Target, 2-amino-4-hydroxy-6-hydroxymethyldihydropteridine diphosphokinase from Pseudomonadota: MKMISVYIGIGSNIDKRKNIQGSLNDLKSSFSEIKISPIYQSKPIGMIGDDFYNLVVKIKTSLGIEDLELKLREIEYRFGRKRNQPPHTSRTLDIDLLLFGDIISSEHNIPRDDITNYSFVLKPLCDIEPDLIHPVIGEKISTLWEKFDISTQPIKSIEADTFQNI

Starting binder, a nanobody: DVQLQESGGGSVQAGGSLTLSCTASGLHSGRYLMGWYRQAPGKERELIATILKRSRTYYKDSVQGRFIITRDNTGDNTKSTVTLQMNRLKPEDTAVYYCNTEHITTKEQTWGQGTRVTVSS

Folding the sequences together gives this model.
């Protein structure tokens, strides 16, 4: 059975320590070979609200991409993802597929545009996989980070000592 | 663009059963999660059950084993009907039940108008 490396973005700005910890616990119980990036704090883009915590997680899985997407949505639902909220509503938990091996699929939105659009995705991905080649762009993640204009989207790493089993 | 038609619901004594139905049309790609949420007076809307395709299901713990979600798609996947069979109903199940579709990748949602279910003791 072939295991594929998969990269997942996680974000939250409501009960963010609790929701992120819960999602990490679920991921650890569901998948092997988990690697967790540093966690970053940033101001919300395009909305008013509390700062976000964001991180990237690497997993290995034998699941197909559709089954994996459903599993990630189940985790989101477990931690109170609000669905009938006003347009400017904060998010309890967002879990997004960023990369599924080297597959390119517009249907699944992978590689996810967030990788190059947002410092809070690119930086944590770079922290765990600086030498990974972006399947479409063909450059290392570390090279993409060097080119990113951080002044437009400042982020700050936070201490992991309040999270369990990181 | 996505249109939902709900049916079913009503009043029942505790221990009884009800069936809710929802037909979604205007589905673009067939990659839509469909499901049911409920909202009791003064409470937040909560997810009850979802289904992807015909077999990948999720249930909230409080309804696991009592509720059964099933889904039937048309051959071109532009129309889907989901059914929620609710068995061994309890007064705590009293709520307005909402059909929902959600695109699995974009997370864009469409909601039904709501169907009242009343379970008397």

The target site centers on a helix carrying acidic E66, D67, E69, E74 and E76 alongside L70, R73 and Y77. Other target contacts come from the basic R81–R83 loop, the D94–D96 strand and the E107–R112 segment. Numbering is sequential along each chain, not an antibody scheme.

All structures and binding verdicts here are computed predictions, untested by experiment. Substitutions are always in the binder and are made on the working design, the best so far.

## Design 1: E102Y+T105V

In CDR3, E102 forms salt bridges with target R73 and R81 and hydrogen-bonds to Y77, while T105 touches target E107, H108 and N109. Compared with the starting design, the variant is predicted to bind worse. No reliable pose emerges, so lost polar contacts are only a possible cause.

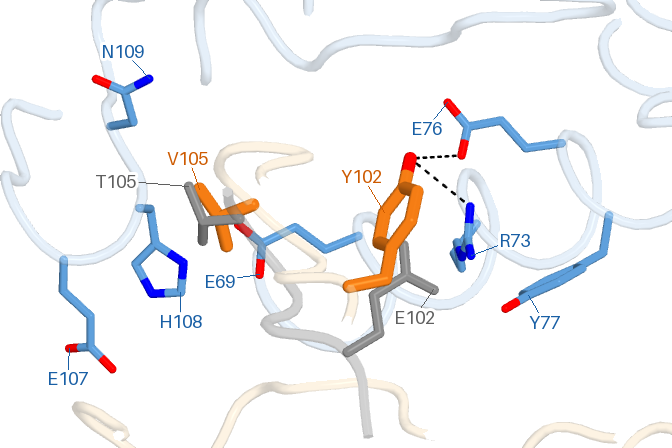
E102Y+T105V near target R73, Y77 and H108, with old side chains gray, new ones orange and target residues blue. Dashes in these pictures mark polar contacts in a single prediction; the text follows the consensus of the predictions, so the two can differ.

## Design 2: S55T+E102V+T105V

The same CDR3 pair changes along with CDR2's S55, which has no steady contact. With these substitutions, binding is expected to fall. The pose is unresolved, and since both designs so far alter 102 and 105, neither position can be singled out.

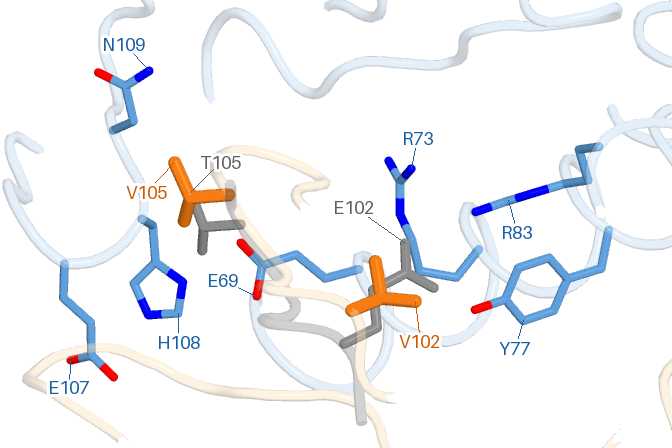
E102V+T105V beside target R73, Y77, H108 and N109.

## Design 3: R31H+Q109T

CDR1's R31 pairs with target E66, E69 and E107 and hydrogen-bonds to H108; CDR3's Q109 rests against target R83. In the model, this combination seems unfavorable to binding. Mostly neutral histidine would give up the salt bridges, but without a dependable pose the cause stays open.

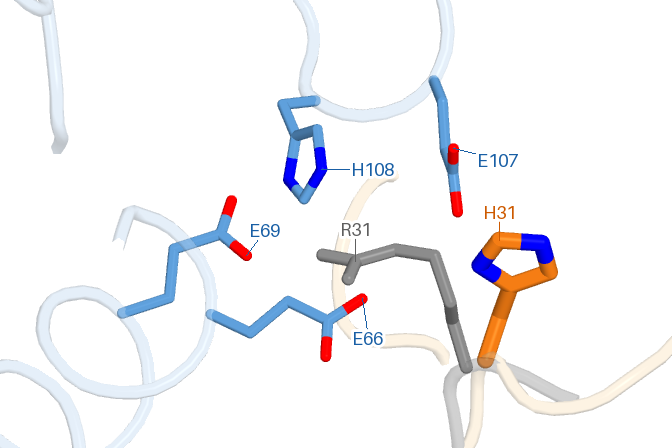
R31H overlaid on the earlier pose, near target E66, E69, E107 and H108.

## Design 4: T105N+K107S

T105 hydrogen-bonds to the target's E107 backbone. K107, also in CDR3, pairs with target E76, D94 and D96 and bonds to the I95 backbone. The computed verdict is reduced binding. New contacts are uncertain, though short, neutral serine probably cannot satisfy that acidic cluster.

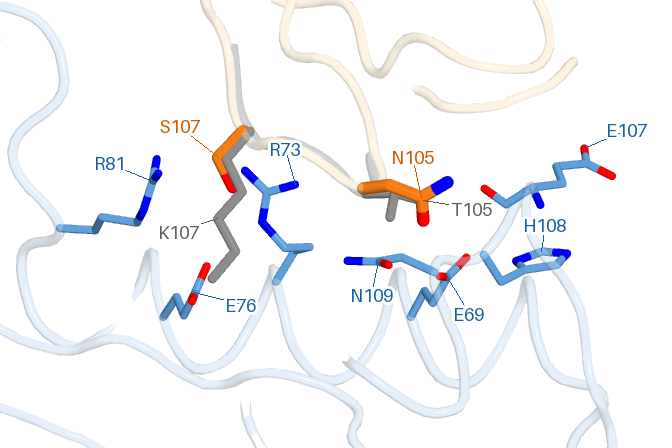
T105N+K107S overlaid on the earlier pose, near target R73, E76 and N109.

## Design 5: R31K+R56S+T105S

R31 and T105 both contact target E107 and H108, while CDR2's R56 meets target D67 and L70. Predicted binding is about equal to that of the working design, which is retained.

K31 keeps salt bridges to target E66 and E107, S56 hydrogen-bonds to target D67, and S105 contacts target N109 and R112. Similar polar contacts may stand in for those lost.

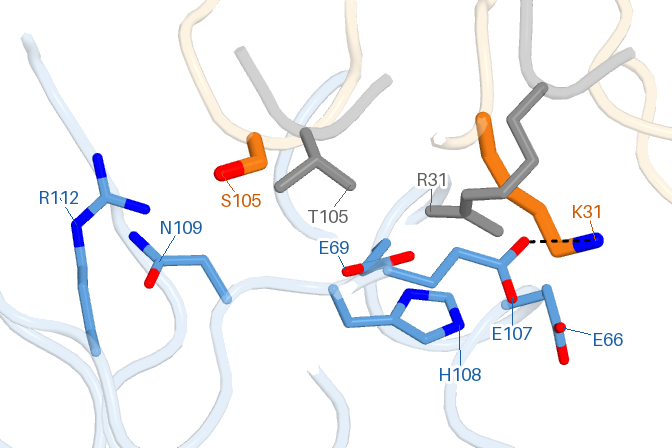
R31K+T105S among target E66, E107, N109 and R112.

## Design 6: R31K+Q109E

R31 faces the target's glutamates, and Q109 lies against target R83. Applying this pair lowers predicted binding and leaves no trustworthy pose. Lysine was tolerated in design 5, so suspicion leans toward E109, perhaps an excess charge with the binder's E102 present.

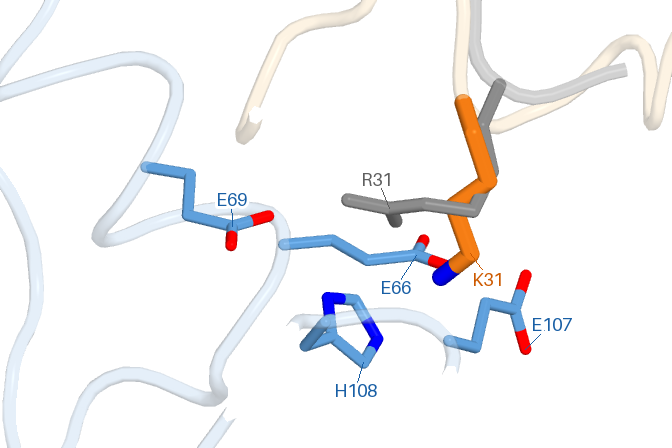
R31K beside target E66, E69, E107 and H108.

## Design 7: K53R+I104F

CDR2's K53 pairs with target E66, and CDR3's I104 touches target E69 and R73. The change appears to matter little for modelled binding and is not kept.

R53 adds a salt bridge to target E107, and F104 spreads onto target L70 and R73. Losses elsewhere, at target E74 and Y77, may cancel these gains.

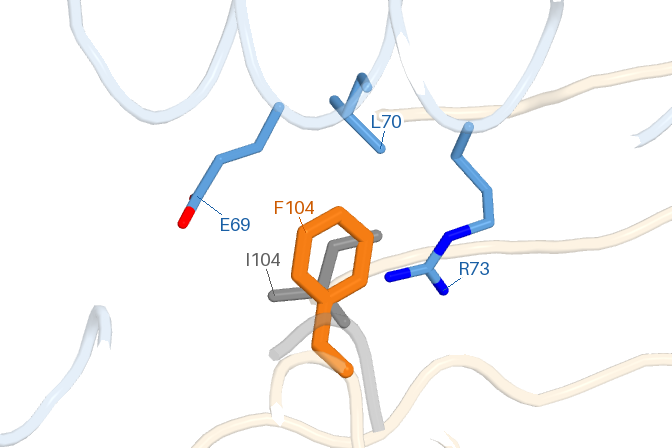
I104F beside target E69, L70 and R73.

## Design 8: R31Y+T105V

R31 supplies salt bridges to the target's glutamates, and T105 a hydrogen bond to its E107 backbone. The prediction is weaker binding. No clear pose explains it, although valine recurs in losing designs and lacks threonine's potentially useful hydroxyl.

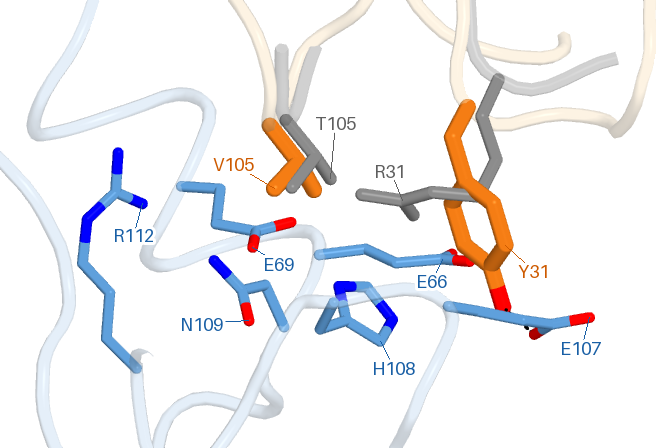
R31Y+T105V near target E66, E107, H108 and N109.

## Design 9: R31L+E102D

R31 pairs with target E66, E69 and E107, and E102 with target R73 and R81. Against the working design, computed binding is better, and this variant takes its place.

L31 lies against target E107 and H108, and D102 holds target R73 and Y77. Binder L33 gains contact with target L70, and L52 and K53 with target E66. Closer packing may outweigh the lost salt bridges, though neither substitution is tested alone.

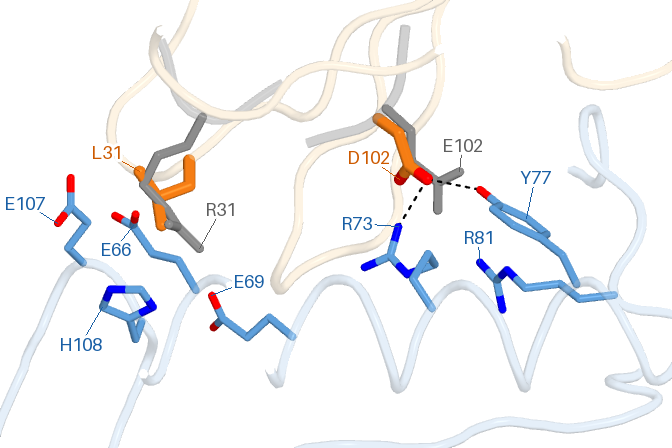
R31L+E102D among target R73, Y77, E107 and H108.

## Design 10: L33V+D102A+T105V

CDR1's L33 touches target L70, D102 holds target R73 and Y77, and T105 now meets target H108, N109 and R112. With all three replaced, predicted binding drops sharply. The pose is uncertain; removing the acidic partner of target R73 without replacement may contribute, as may V105.

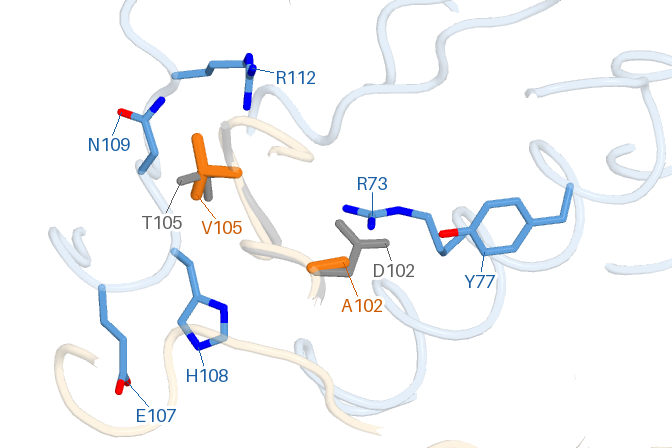
D102A+T105V overlaid on the earlier pose, near target R73, Y77 and N109.

## Design 11: L33V+D102A+Q109E

L33 and D102, at target L70 and R73, now change alongside Q109, which only grazes target Y77, K82 and N84. In the model this combination is strongly favorable to binding, and it becomes the working design.

The pose shifts. V33 keeps target L70, A102 hardly reaches target R73, and E109 forms salt bridges with target R73 and R81. Framework Y37 also gains a hydrogen bond to target R73. The acidic role apparently moves from 102 to 109, which could explain why Q109E fared differently with E102 present.

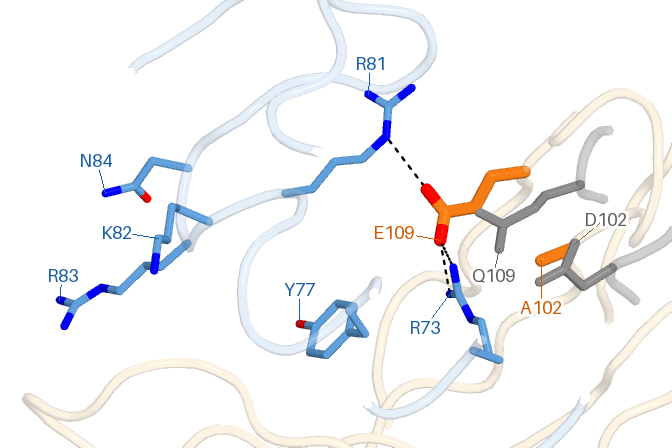
D102A+Q109E near target R73, Y77 and R81.

## Design 12: L31R+V33A

In CDR1, L31 rests on target E107 and H108, and V33 on target L70. The computed verdict is greatly reduced binding, with no credible pose. Alanine may be too short to cover target L70, although the restored arginine could share the blame.

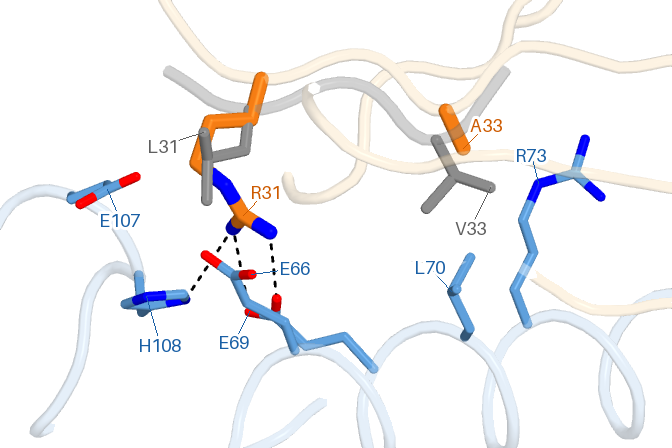
L31R+V33A beside target L70, E107 and H108.

## Design 13: I51L+L52N

In CDR2, I51 only brushes target L70, whereas L52 sits against target E66, E69 and L70. Relative to the working design, predicted binding is far worse. The new contacts are unknown, but polar asparagine plausibly spoils the packing that leucine provides.

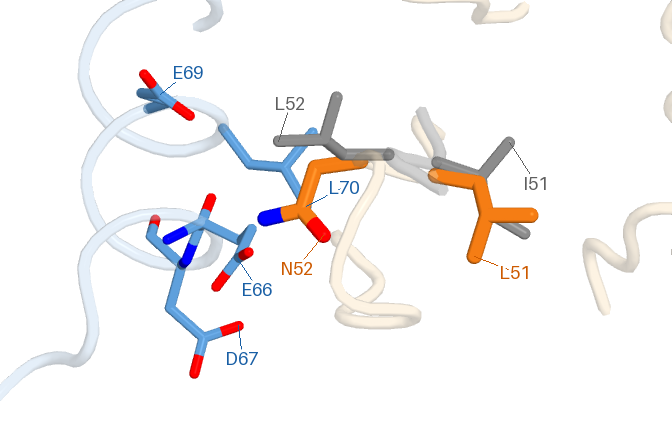
I51L+L52N overlaid on the earlier pose, near target E66, E69 and L70.

## Design 14: L31R+R56Y+T105V

L31 touches target E107 and H108, R56 pairs with target D67, and T105 meets target N109 and R112. With these substitutions, binding is expected to decline.

In a shifted pose, R31 regains salt bridges to target E66 and E69, Y56 meets target E74, and V105 touches target H108. However, V33 leaves target L70, and Y37 loses target R73 and Y77. The recovered charge pairs seemingly cannot repay that disruption.

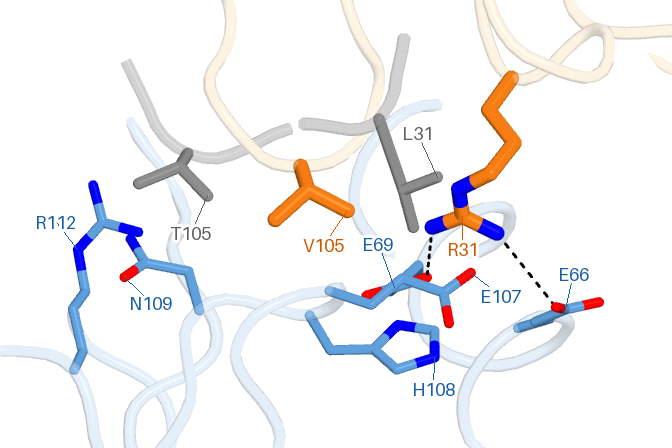
L31R+T105V among target E66, E69, H108 and N109.

## Design 15: A102Q+K107R+E109D

A102 grazes target R73, K107 pairs with target E76 and D96, and E109 with target R73 and R81. The combination appears highly unfavorable to modelled binding.

The binder adopts a different pose, where Q102 and R107 merely brush target G46 and D109 has no stable partner. Charges are preserved, so side-chain length and shape probably matter.

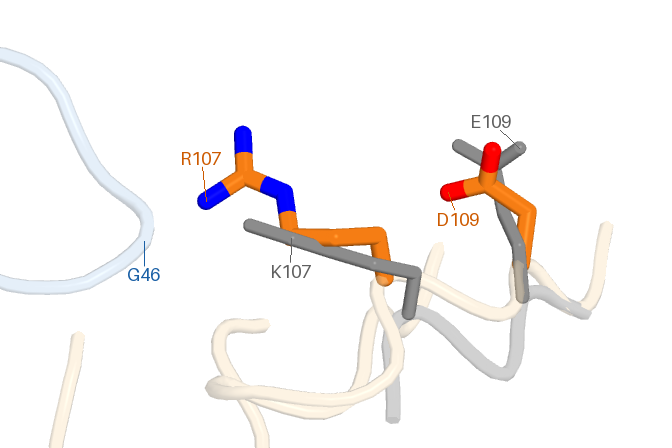
K107R+E109D near target G46, with the old binder overlaid on the new pose.

## Design 16: T50W+K53I

In CDR2, T50 lightly touches target L70, and K53 pairs with target E66 and E107. The prediction is much weaker binding, without a settled pose. Tryptophan may crowd the target helix, while isoleucine cannot form lysine's salt bridges.

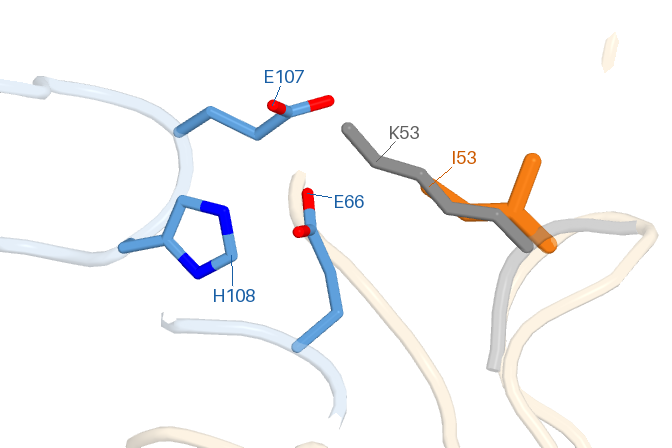
K53I overlaid on the earlier pose, near target E66, E107 and H108.

## Design 17: Y58G+N100Q

CDR2's Y58 covers target L70 and E74, and CDR3's N100 hydrogen-bonds to target R73. Set against the working design, the variant is predicted to bind far worse.

G58 and Q100 scarcely reach target L70 and R73, respectively. Losing both the ring and the hydrogen bond likely outweighs new contacts with target R83 and N84.

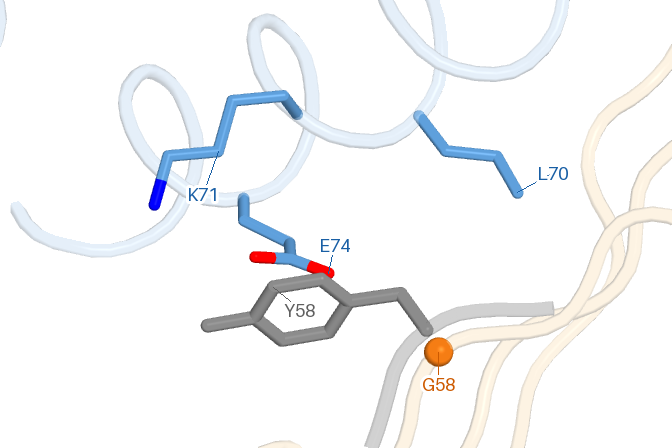
Y58G beside target L70, K71 and E74.

## The resulting binder

Design 11 is the overall best, carrying R31L+L33V+E102A+Q109E, with a confidently modelled interface and far better predicted binding than the start.

Its sequence: DVQLQESGGGSVQAGGSLTLSCTASGLHSGLYVMGWYRQAPGKERELIATILKRSRTYYKDSVQGRFIITRDNTGDNTKSTVTLQMNRLKPEDTAVYYCNTAHITTKEETWGQGTRVTVSS

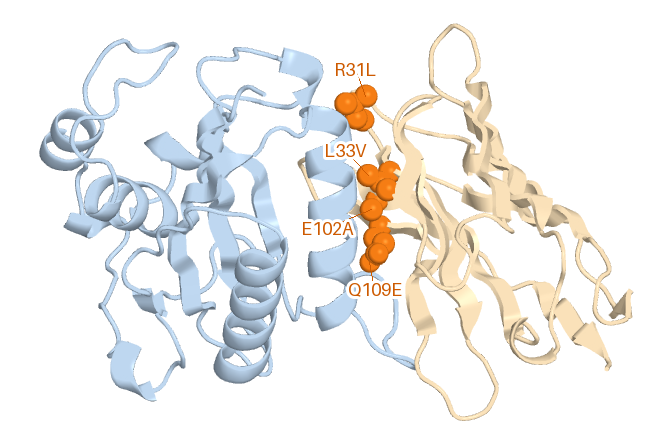
The final complex, with the target pale blue, the binder pale orange and side chains that differ from the start as orange spheres.

The predictions favor a binder that covers target L70 with nonpolar or aromatic side chains at 33, 52 and 58, and target Y77 with framework Y37, L47 and W111. Leucine at 31 suits target E107 and H108. For target R73 and R81, the favored arrangement is glutamate at 109 with alanine at 102, while Y37 and N100 hydrogen-bond to target R73. Basic K53, R56 and K107 complement the target's acidic patches, and E44 pairs with target K82.

Because substitutions come in groups, individual warnings remain inferences. The predictions argue against stripping the packing around target L70, leaving target R73 without an acidic partner, removing the charge at 53 or 107, and placing valine at 105, which appears only in losing designs. Even swaps that preserve charge at 107 and 109 cannot be assumed safe.